# Side-chain replacements in a minibinder against AP complex subunit sigma

The surface of AP complex subunit sigma covered by this binder comprised a hydrophobic patch, a neighbouring loop with exposed backbone groups, and a rim of basic side chains. The 70-residue minibinder lay across it with the first two of its three helices.

Target sequence: MRFMLLFSRQGKLRLQKWFTSMSDREKKKIIRDMTTMVLARQPRSCNFMQWKDLKIVYKRYASLYFCLGVESQENELLALEIIHRYVELLDKYFGNVCELDIIFNFEKAYFILDEFSLNVSVWLMLPALPVGSWLCA

Starting binder sequence: MRELYRLFRLIKRLYREGKISDEDFDYFVNLMVDFIDFLEEAGLFDSDDFSELARDFVDFMKRKIAPYLQ

The predicted pose of the binder on its target:
Amino acid sequence: MRFMLLFSRQGKLRLQKWFTSMSDREKKKIIRDMTTMVLARQPRSCNFMQWKDLKIVYKRYASLYFCLGVESQENELLALEIIHRYVELLDKYFGNVCELDIIFNFEKAYFILDEFSLNVSVWLMLPALPVGSWLCA
Amino acid sequence: MRELYRLFRLIKRLYREGKISDEDFDYFVNLMVDFIDFLEEAGLFDSDDFSELARDFVDFMKRKIAPYLQ
Repeated sequence: MRFMLLFSRQGKLRLQKWFTSMSDREKKKIIRDMTTMVLARQPRSCNFMQWKDLKIVYKRYASLYFCLGVESQENELLALEIIHRYVELLDKYFGNVCELDIIFNFEKAYFILDEFSLNVSVWLMLPALPVGSWLCA
Repeated sequence: MRELYRLFRLIKRLYREGKISDEDFDYFVNLMVDFIDFLEEAGLFDSDDFSELARDFVDFMKRKIAPYLQ
């Protein structure tokens, strides 16, 4: 995974998480390109795109777009499942999660993503282990 | 910001209670989002005008949601 972005239907960035080191110039270019490309897509378009050497997976939930950039060797269906799981965690915490929950509680939404992404990274690094839930027990 | 957050909590409670539709909930949420984005873009969060603007917006929204209150 390279990044996770949350942005509005108008392209206003609500949350950004960078999993690899990047310059501010690179981050700004990615944000611009992702918001431009994703928002220009037809509603019936598939949830997968290519951008340079990355696979881009996005999904809209109500008024928010969730955009995940992954490496070319990574499974884009797993990336879509990662987005679904994060939305479930937000919904568990906020109840009927909506854009205002993220706006009013940015730090909590970021903290949930930070903890969630750390657990996903551990599972991807340890393929010989069963489902990571028993590691947390 | 506290008055805006209380307004949001009220709207969300009404939605959870089934008193406002999905469409009306989206409408109210989008109005609040647009107002908050306007305040940020205009630099009004730190101005003397913020409290008056927020109060006027909250009063406007309360009139819109008054029919749903029991």

The patch, formed by target C98, L100, I103 and F104, was covered by binder M1, L4, Y5 and F8 at the start of the chain and by F25, V29, M32, V33 and I36 from helix 2. Binder K12, Y15 and R16 met the target loop around F94, G95 and N96. At the rim, binder D37 and E40 paired with target R14 and K12, respectively.

All structures were computed, and each outcome reflects a prediction about the interface, not a measurement of affinity. Every trial made replacements in the best binder obtained up to that point, called the reference, and was compared with it.

## The hydrophobic patch and its borders

Trial 1 combined M1→F and E41→R, and predicted binding was greatly reduced. Binder M1 had rested on target F104, while E41 had grazed target K12. The variant could not be placed reliably on the target. An arginine near the basic rim may have been repelled, or the rigid ring may have fitted poorly at the N-terminus, but these effects were not separated.

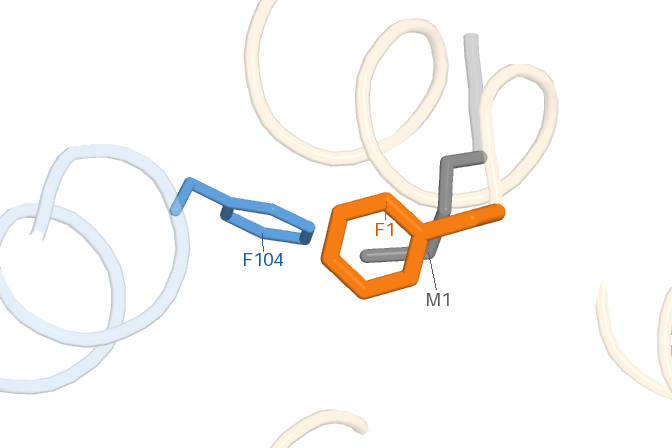
M1→F beside target F104, with the old side chain in gray, the new one in orange and target residues in blue, as in all close-ups. The close-ups each come from a single predicted structure, whose polar contacts are dashed; the description keeps to bonds found in a majority of the models.

In trial 2, F25→Y, M32→L and D37→R sharply reduced predicted binding. In the reference, these helix 2 residues had contacted target C98, target L100 and F104, and target R14, respectively. No dependable binding mode emerged for the variant. Turning the salt-bridge partner of R14 into another arginine was a plausible cause, although either packing change could have contributed.

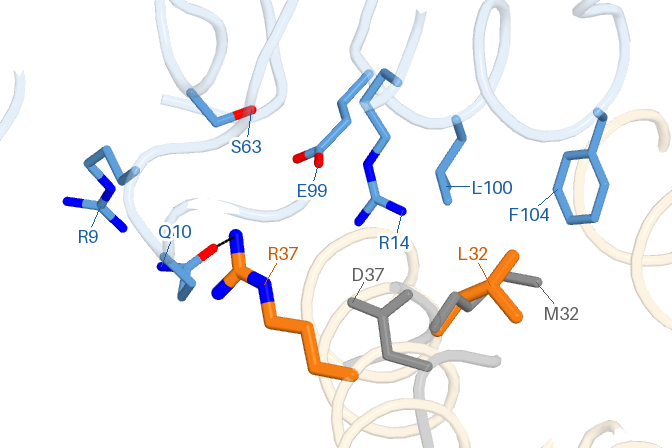
D37→R and M32→L, with target residues including R14, E99, L100 and F104.

Trial 3 introduced I36→V and E41→D in helix 2, which reduced predicted binding. Binder I36 had packed against target I103 and F104, whereas valine, one carbon smaller, only brushed I103. Binder D41 gained a salt bridge with target K12, so the added ion pair apparently did not make up for thinner coverage of the patch.

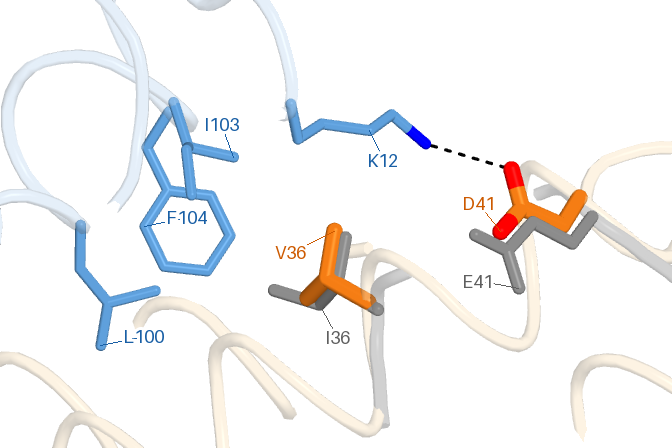
I36→V and E41→D near target K12, L100, I103 and F104.

With M1→L, K12→N and Y15→Q in trial 4, predicted binding was greatly reduced. Binder K12 had hydrogen-bonded to the backbone of target F94, G95 and N96 and formed a salt bridge with target D101. Binder Y15 and M1 had lain against target N96 and F104, respectively. The variant's position was uncertain. A short, neutral asparagine probably could not sustain the lysine's network, though it was not tested alone.

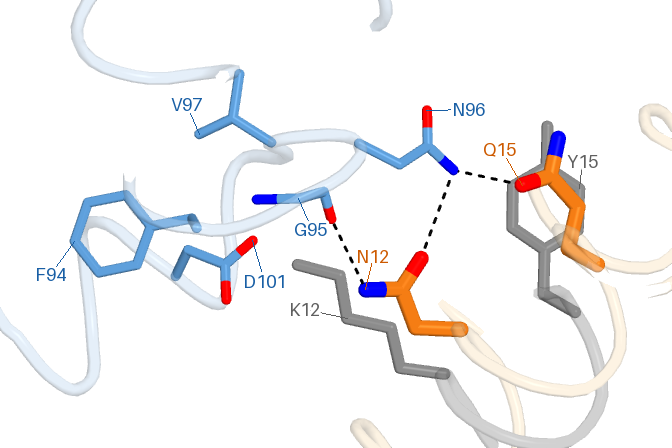
K12→N and Y15→Q facing target F94, G95, N96, V97 and D101.

Trial 5 paired L4→V with F25→Q and gave a large reduction in predicted binding. Binder L4 had covered part of target F104, and binder F25 had covered target C98. No reliable complex was obtained. Shortening one side chain and making the other polar presumably weakened hydrophobic packing from both helices at once.

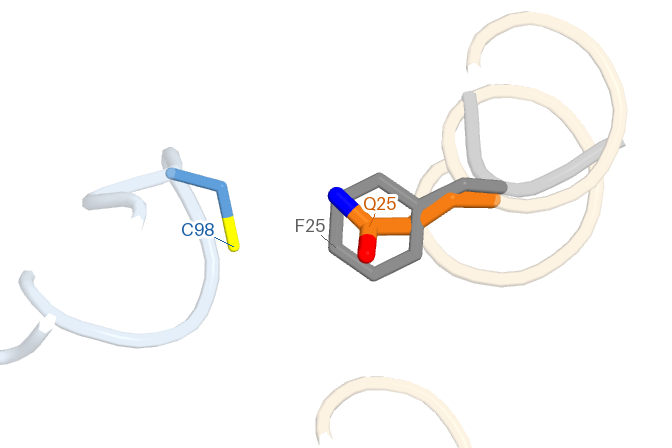
F25→Q near target C98, with the variant superimposed on the reference pose.

M1→I, made alone in trial 6, reduced predicted binding. Methionine had packed against target F104, but isoleucine made only marginal contact. Both are hydrophobic, which suggested that the reach and flexibility of the unbranched methionine mattered here.

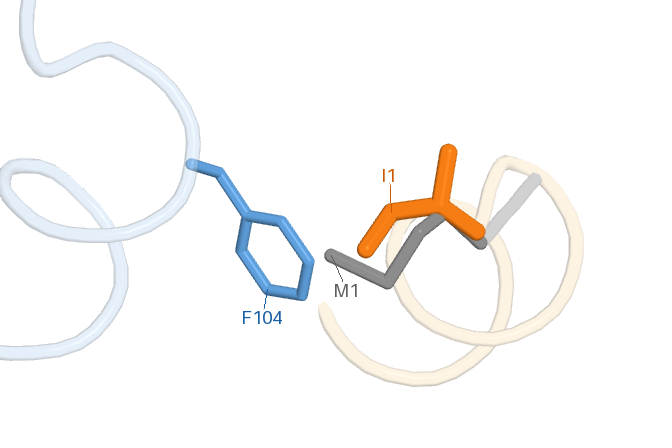
M1→I next to target F104.

Trial 7 tested F8→W with D37→T, and predicted binding was strongly reduced. Binder W8 kept the phenylalanine's contacts with target C98, L100, D101 and F104 and added a hydrogen bond to D101. Binder T37 held target R14 by a hydrogen bond in place of a salt bridge, while binder E40 gained a salt bridge to that arginine. However, binder V29 lost its packing with target C98, V33 its packing with I103, and R16 its bond to G95. The larger ring may have displaced its neighbours, but the loss of charge at position 37 was another possible cause.

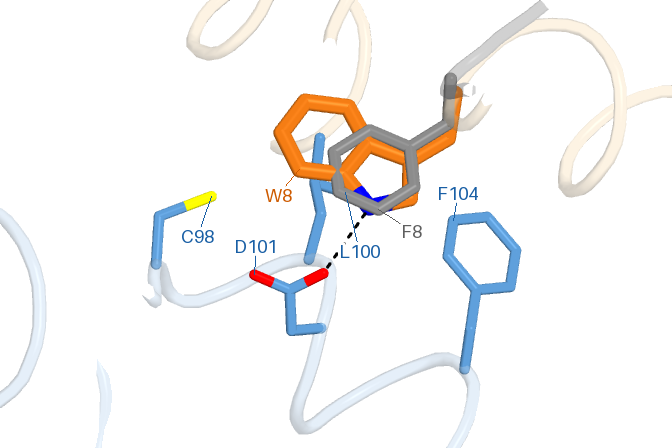
F8→W among target C98, L100, D101 and F104.

## The loop around target N96 and the wider binding face

In trial 8, R16→I left predicted binding essentially unchanged. This helix 1 arginine had hydrogen-bonded to the backbone of target F94 and G95, whereas isoleucine only skimmed target N96. Those bonds seemed to contribute little on balance, perhaps because water competes well for exposed polar groups. The replacement was not kept.

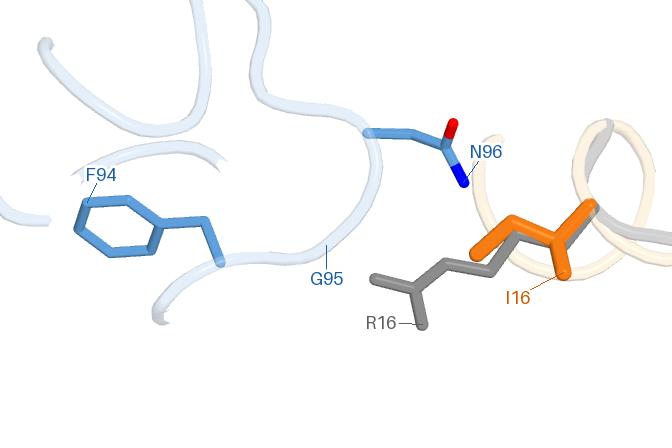
R16→I alongside target F94, G95 and N96.

Trial 9 comprised D34→N, F45→M and D49→E, with no appreciable change in predicted binding. The positions lay in helix 2, the following loop and helix 3, and none had a persistent target contact before or after. This was consistent with the neutral result, and the reference was retained.

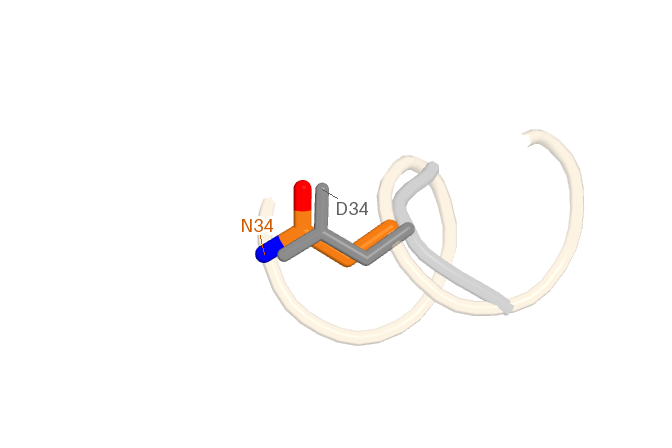
D34→N, with no target residue near enough to be drawn.

After L4→F and V33→L in trial 10, predicted binding was about the same. Binder F4 reached target L100 as well as F104, while binder L33 kept target E99 and L100 but lost I103. Binder Y5 gained hydrogen bonds to target D101 and N105, yet binder F8 lost target F104 and binder R16 lost its backbone bonds. The gains and losses appeared to cancel, and neither replacement was adopted.

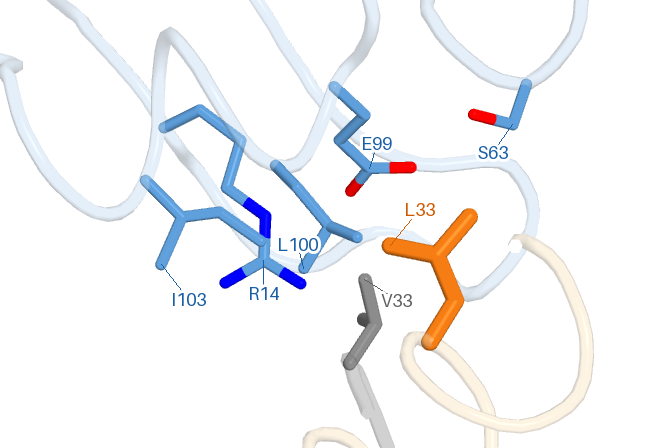
V33→L amid target R14, S63, E99, L100 and I103.

The single replacement K12→S in trial 11 greatly reduced predicted binding. The binder lysine had linked three backbone groups of the target loop with the carboxylate of target D101, and the serine variant had no well-defined placement. Serine can form hydrogen bonds but lacks both the length and the charge of lysine. This isolated change pointed to binder K12 as an anchor of the interface.

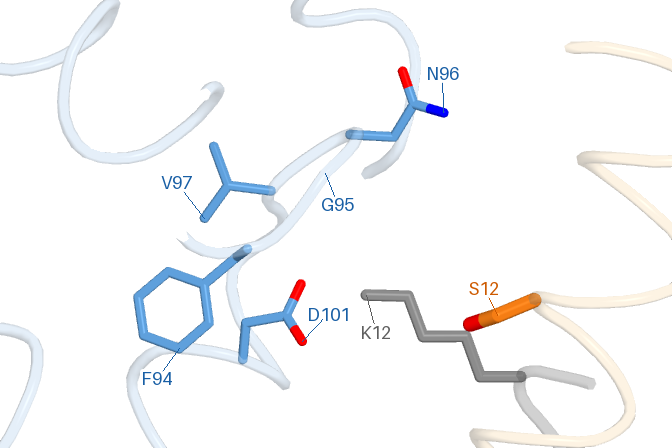
K12→S opposite target F94, G95, N96, V97 and D101.

Trial 12 combined Y15→F, R16→Q and D46→E, and predicted binding improved. Binder F15 packed against target N96 as the tyrosine had, so that contact did not need the hydroxyl. Binder Q16 hydrogen-bonded to target N96 in place of the arginine's bonds to F94 and G95, and binder loop position 46 had no lasting target contact in either form. A neutral amide may have suited the target asparagine, but the gain could not be assigned to one replacement. All three entered the new reference.

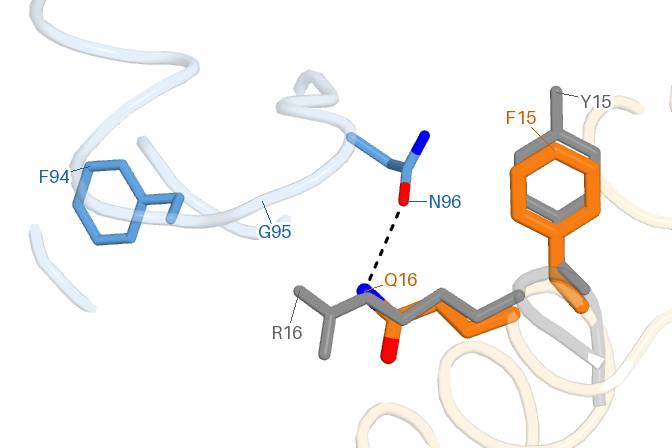
R16→Q and Y15→F beside target F94, G95 and N96.

## Helix 2, the basic rim and adjoining helix 1 contacts

D26→Q and F60→K, made together in trial 13, improved predicted binding. Binder D26 had made no consistent target contact, whereas Q26 lightly touched target A62 and S63. Position 60 in helix 3 stayed out of contact, and binder K12 lost its bond to the backbone of target N96. These small changes did not clearly explain the gain. Both replacements were carried forward.

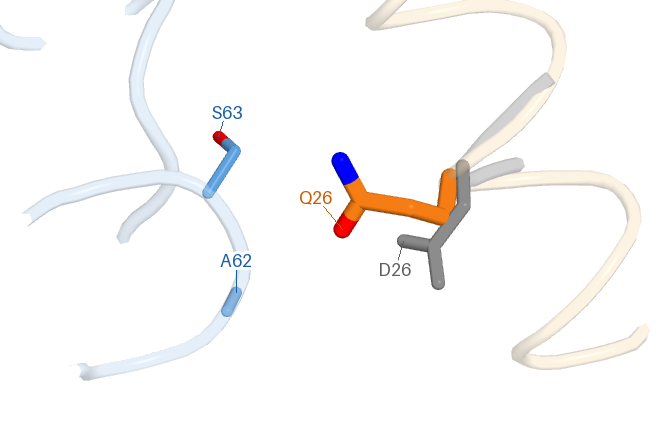
D26→Q near target A62 and S63.

Trial 14 examined L4→V alone, and predicted binding was reduced. Leucine had packed against target F104 from helix 1, but the shorter valine scarcely reached it. As at binder positions 1 and 36, a side chain with less reach seemed to leave this aromatic ring poorly covered.

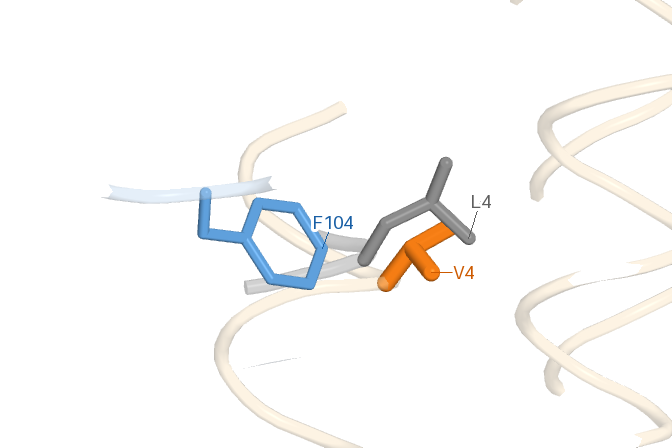
L4→V beside target F104.

In trial 15, V33→R reduced predicted binding. Valine had contacted target E99, L100 and I103. Arginine formed a salt bridge with E99, but gave up the two hydrophobic contacts and brought its charge close to target R14. Binder F25 also lost target C98, although binder M32 gained contact with target F104. Repulsion and lost packing probably outweighed the new ion pair.

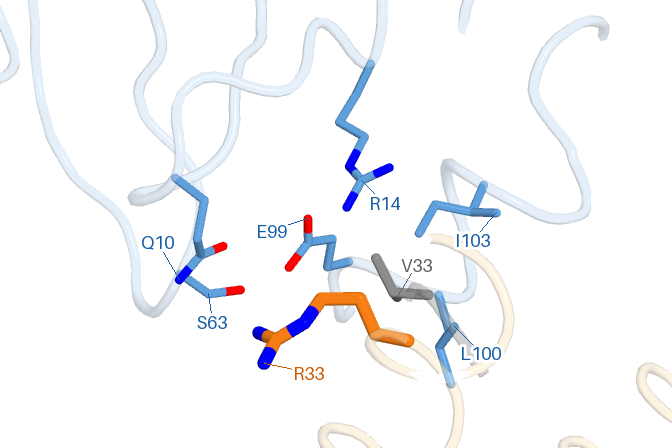
V33→R with target Q10, R14, S63, E99, L100 and I103.

Trial 16 made V33→A at the same position, which improved predicted binding. Alanine only grazed target R14 and the three residues against which valine had packed. Elsewhere, binder K12 regained its bond to the backbone of target N96, and binder F15 and D22 gained packing against target W134. A small side chain may have let the helices settle more favorably. Size alone was not a sufficient explanation, since leucine had been tolerated alongside L4→F. The alanine variant became the reference.

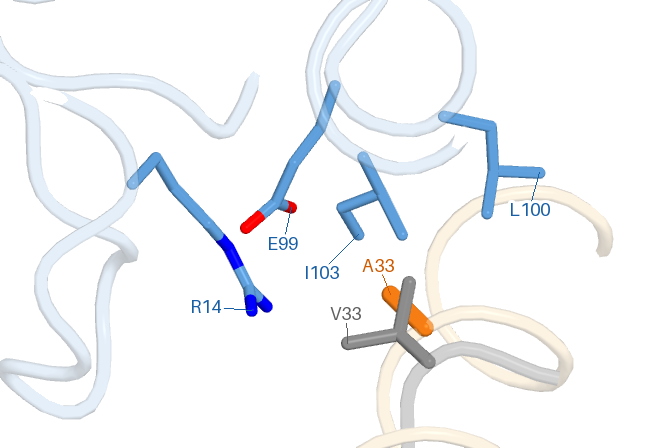
V33→A facing target R14, E99, L100 and I103.

With K12→R and A33→G in trial 17, predicted binding was greatly reduced. Binder K12 had held the target loop and D101, and binder A33 had made light contacts at the edge of the patch. No trustworthy arrangement was found for the variant. Arginine preserved the charge, but its broad guanidinium group may not have fitted the lysine's site, and glycine may have destabilized helix 2.

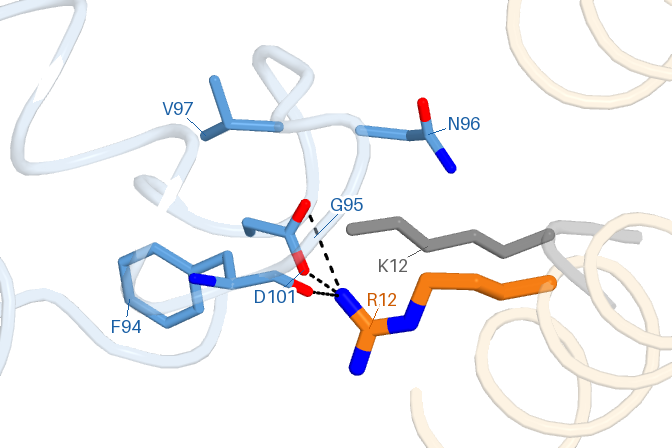
K12→R near target F94, G95, N96, V97 and D101.

Trial 18 paired K12→R with D37→H, and a large reduction in predicted binding followed. The original residues had formed salt bridges with target D101 and R14, respectively, and the variant could not be positioned with confidence. Histidine would be a poor partner for an arginine that had paired with a carboxylate. The two trials containing K12→R suggested that positive charge alone was insufficient at that site, although neither isolated the replacement.

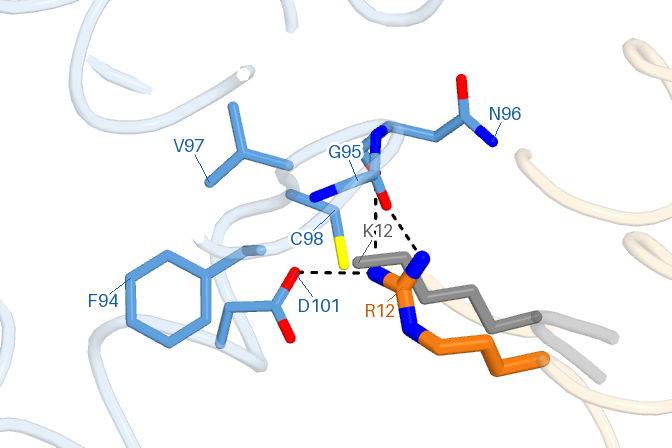
K12→R with target F94, G95, N96, V97, C98 and D101.

In trial 19, F25→Y, Q26→H and D37→E strongly reduced predicted binding. Binder Y25 exchanged packing against target C98 and W134 for a hydrogen bond to the backbone of target N96. Binder H26 lacked the bond that Q26 had by then formed with target S63. Binder E37 kept the salt bridge with target R14 and reached target S8 and Q10, but also approached the negative charge of target E99. Binder E40 gained rim contacts, while binder K12 lost target N96 and binder F15 lost target W134. The new contacts apparently did not offset the lost packing and charge repulsion, though no single replacement could be held responsible.

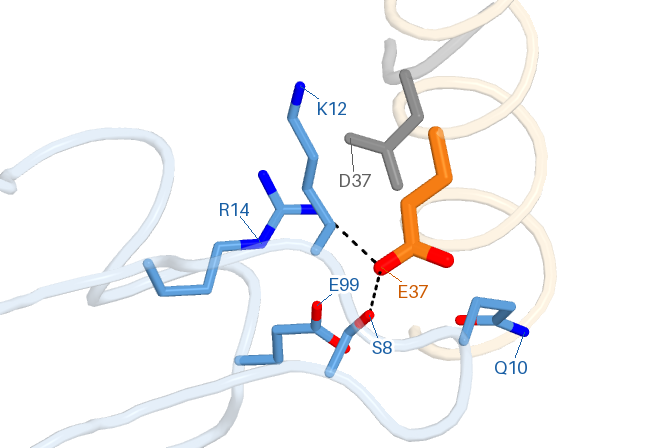
D37→E among target S8, Q10, K12, R14 and E99.

## The interface as a whole

The best design overall was that of trial 16, carrying Y15→F, R16→Q, D26→Q, V33→A, D46→E and F60→K. Its predicted binding was greatly improved over the starting design, and its interface was modelled with confidence.

Final binder sequence: MRELYRLFRLIKRLFQEGKISDEDFQYFVNLMADFIDFLEEAGLFESDDFSELARDFVDKMKRKIAPYLQ

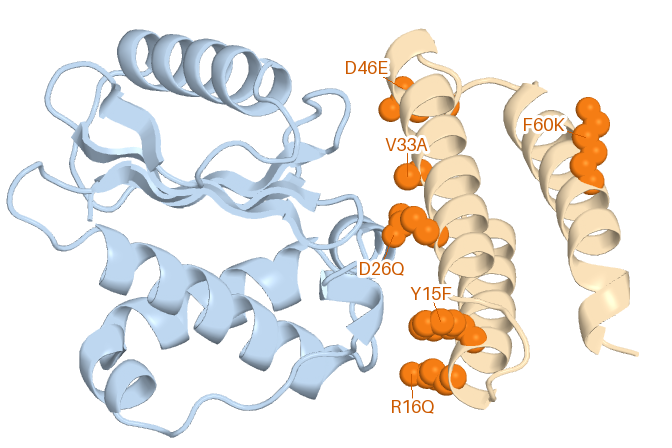
The whole final complex, with the target in pale blue, the binder in pale orange and side chains that differ from the start as orange spheres.

The predictions favored a lysine at binder position 12, joining the backbone of target F94, G95 and N96 to target D101. Every variant without it fared far worse. They also favored hydrophobic side chains long enough to cover the patch: binder M1, L4, Y5, F8 and I36 around target F104, and binder F8, F25, V29 and M32 over target C98 and L100. Position 33 was an exception, where alanine did better than valine or arginine.

At the rim, the favored design paired binder D37 with target R14 and binder E40 with target K12, while binder N30 and D34 engaged target R9. All four variants that replaced D37 had much weaker predicted binding, though each carried other changes. Binder F15 against target N96 and W134, and glutamines at binder positions 16 and 26 bonding to target N96 and S63, belonged to favorable combinations without being tested singly.

The predictions argued against shorter, branched side chains near target F104, positive charge near the basic rim and, less certainly, polar groups at binder position 25 or extra bulk at position 8. Added hydrogen bonds and salt bridges did not improve predicted binding when they came at the expense of hydrophobic packing.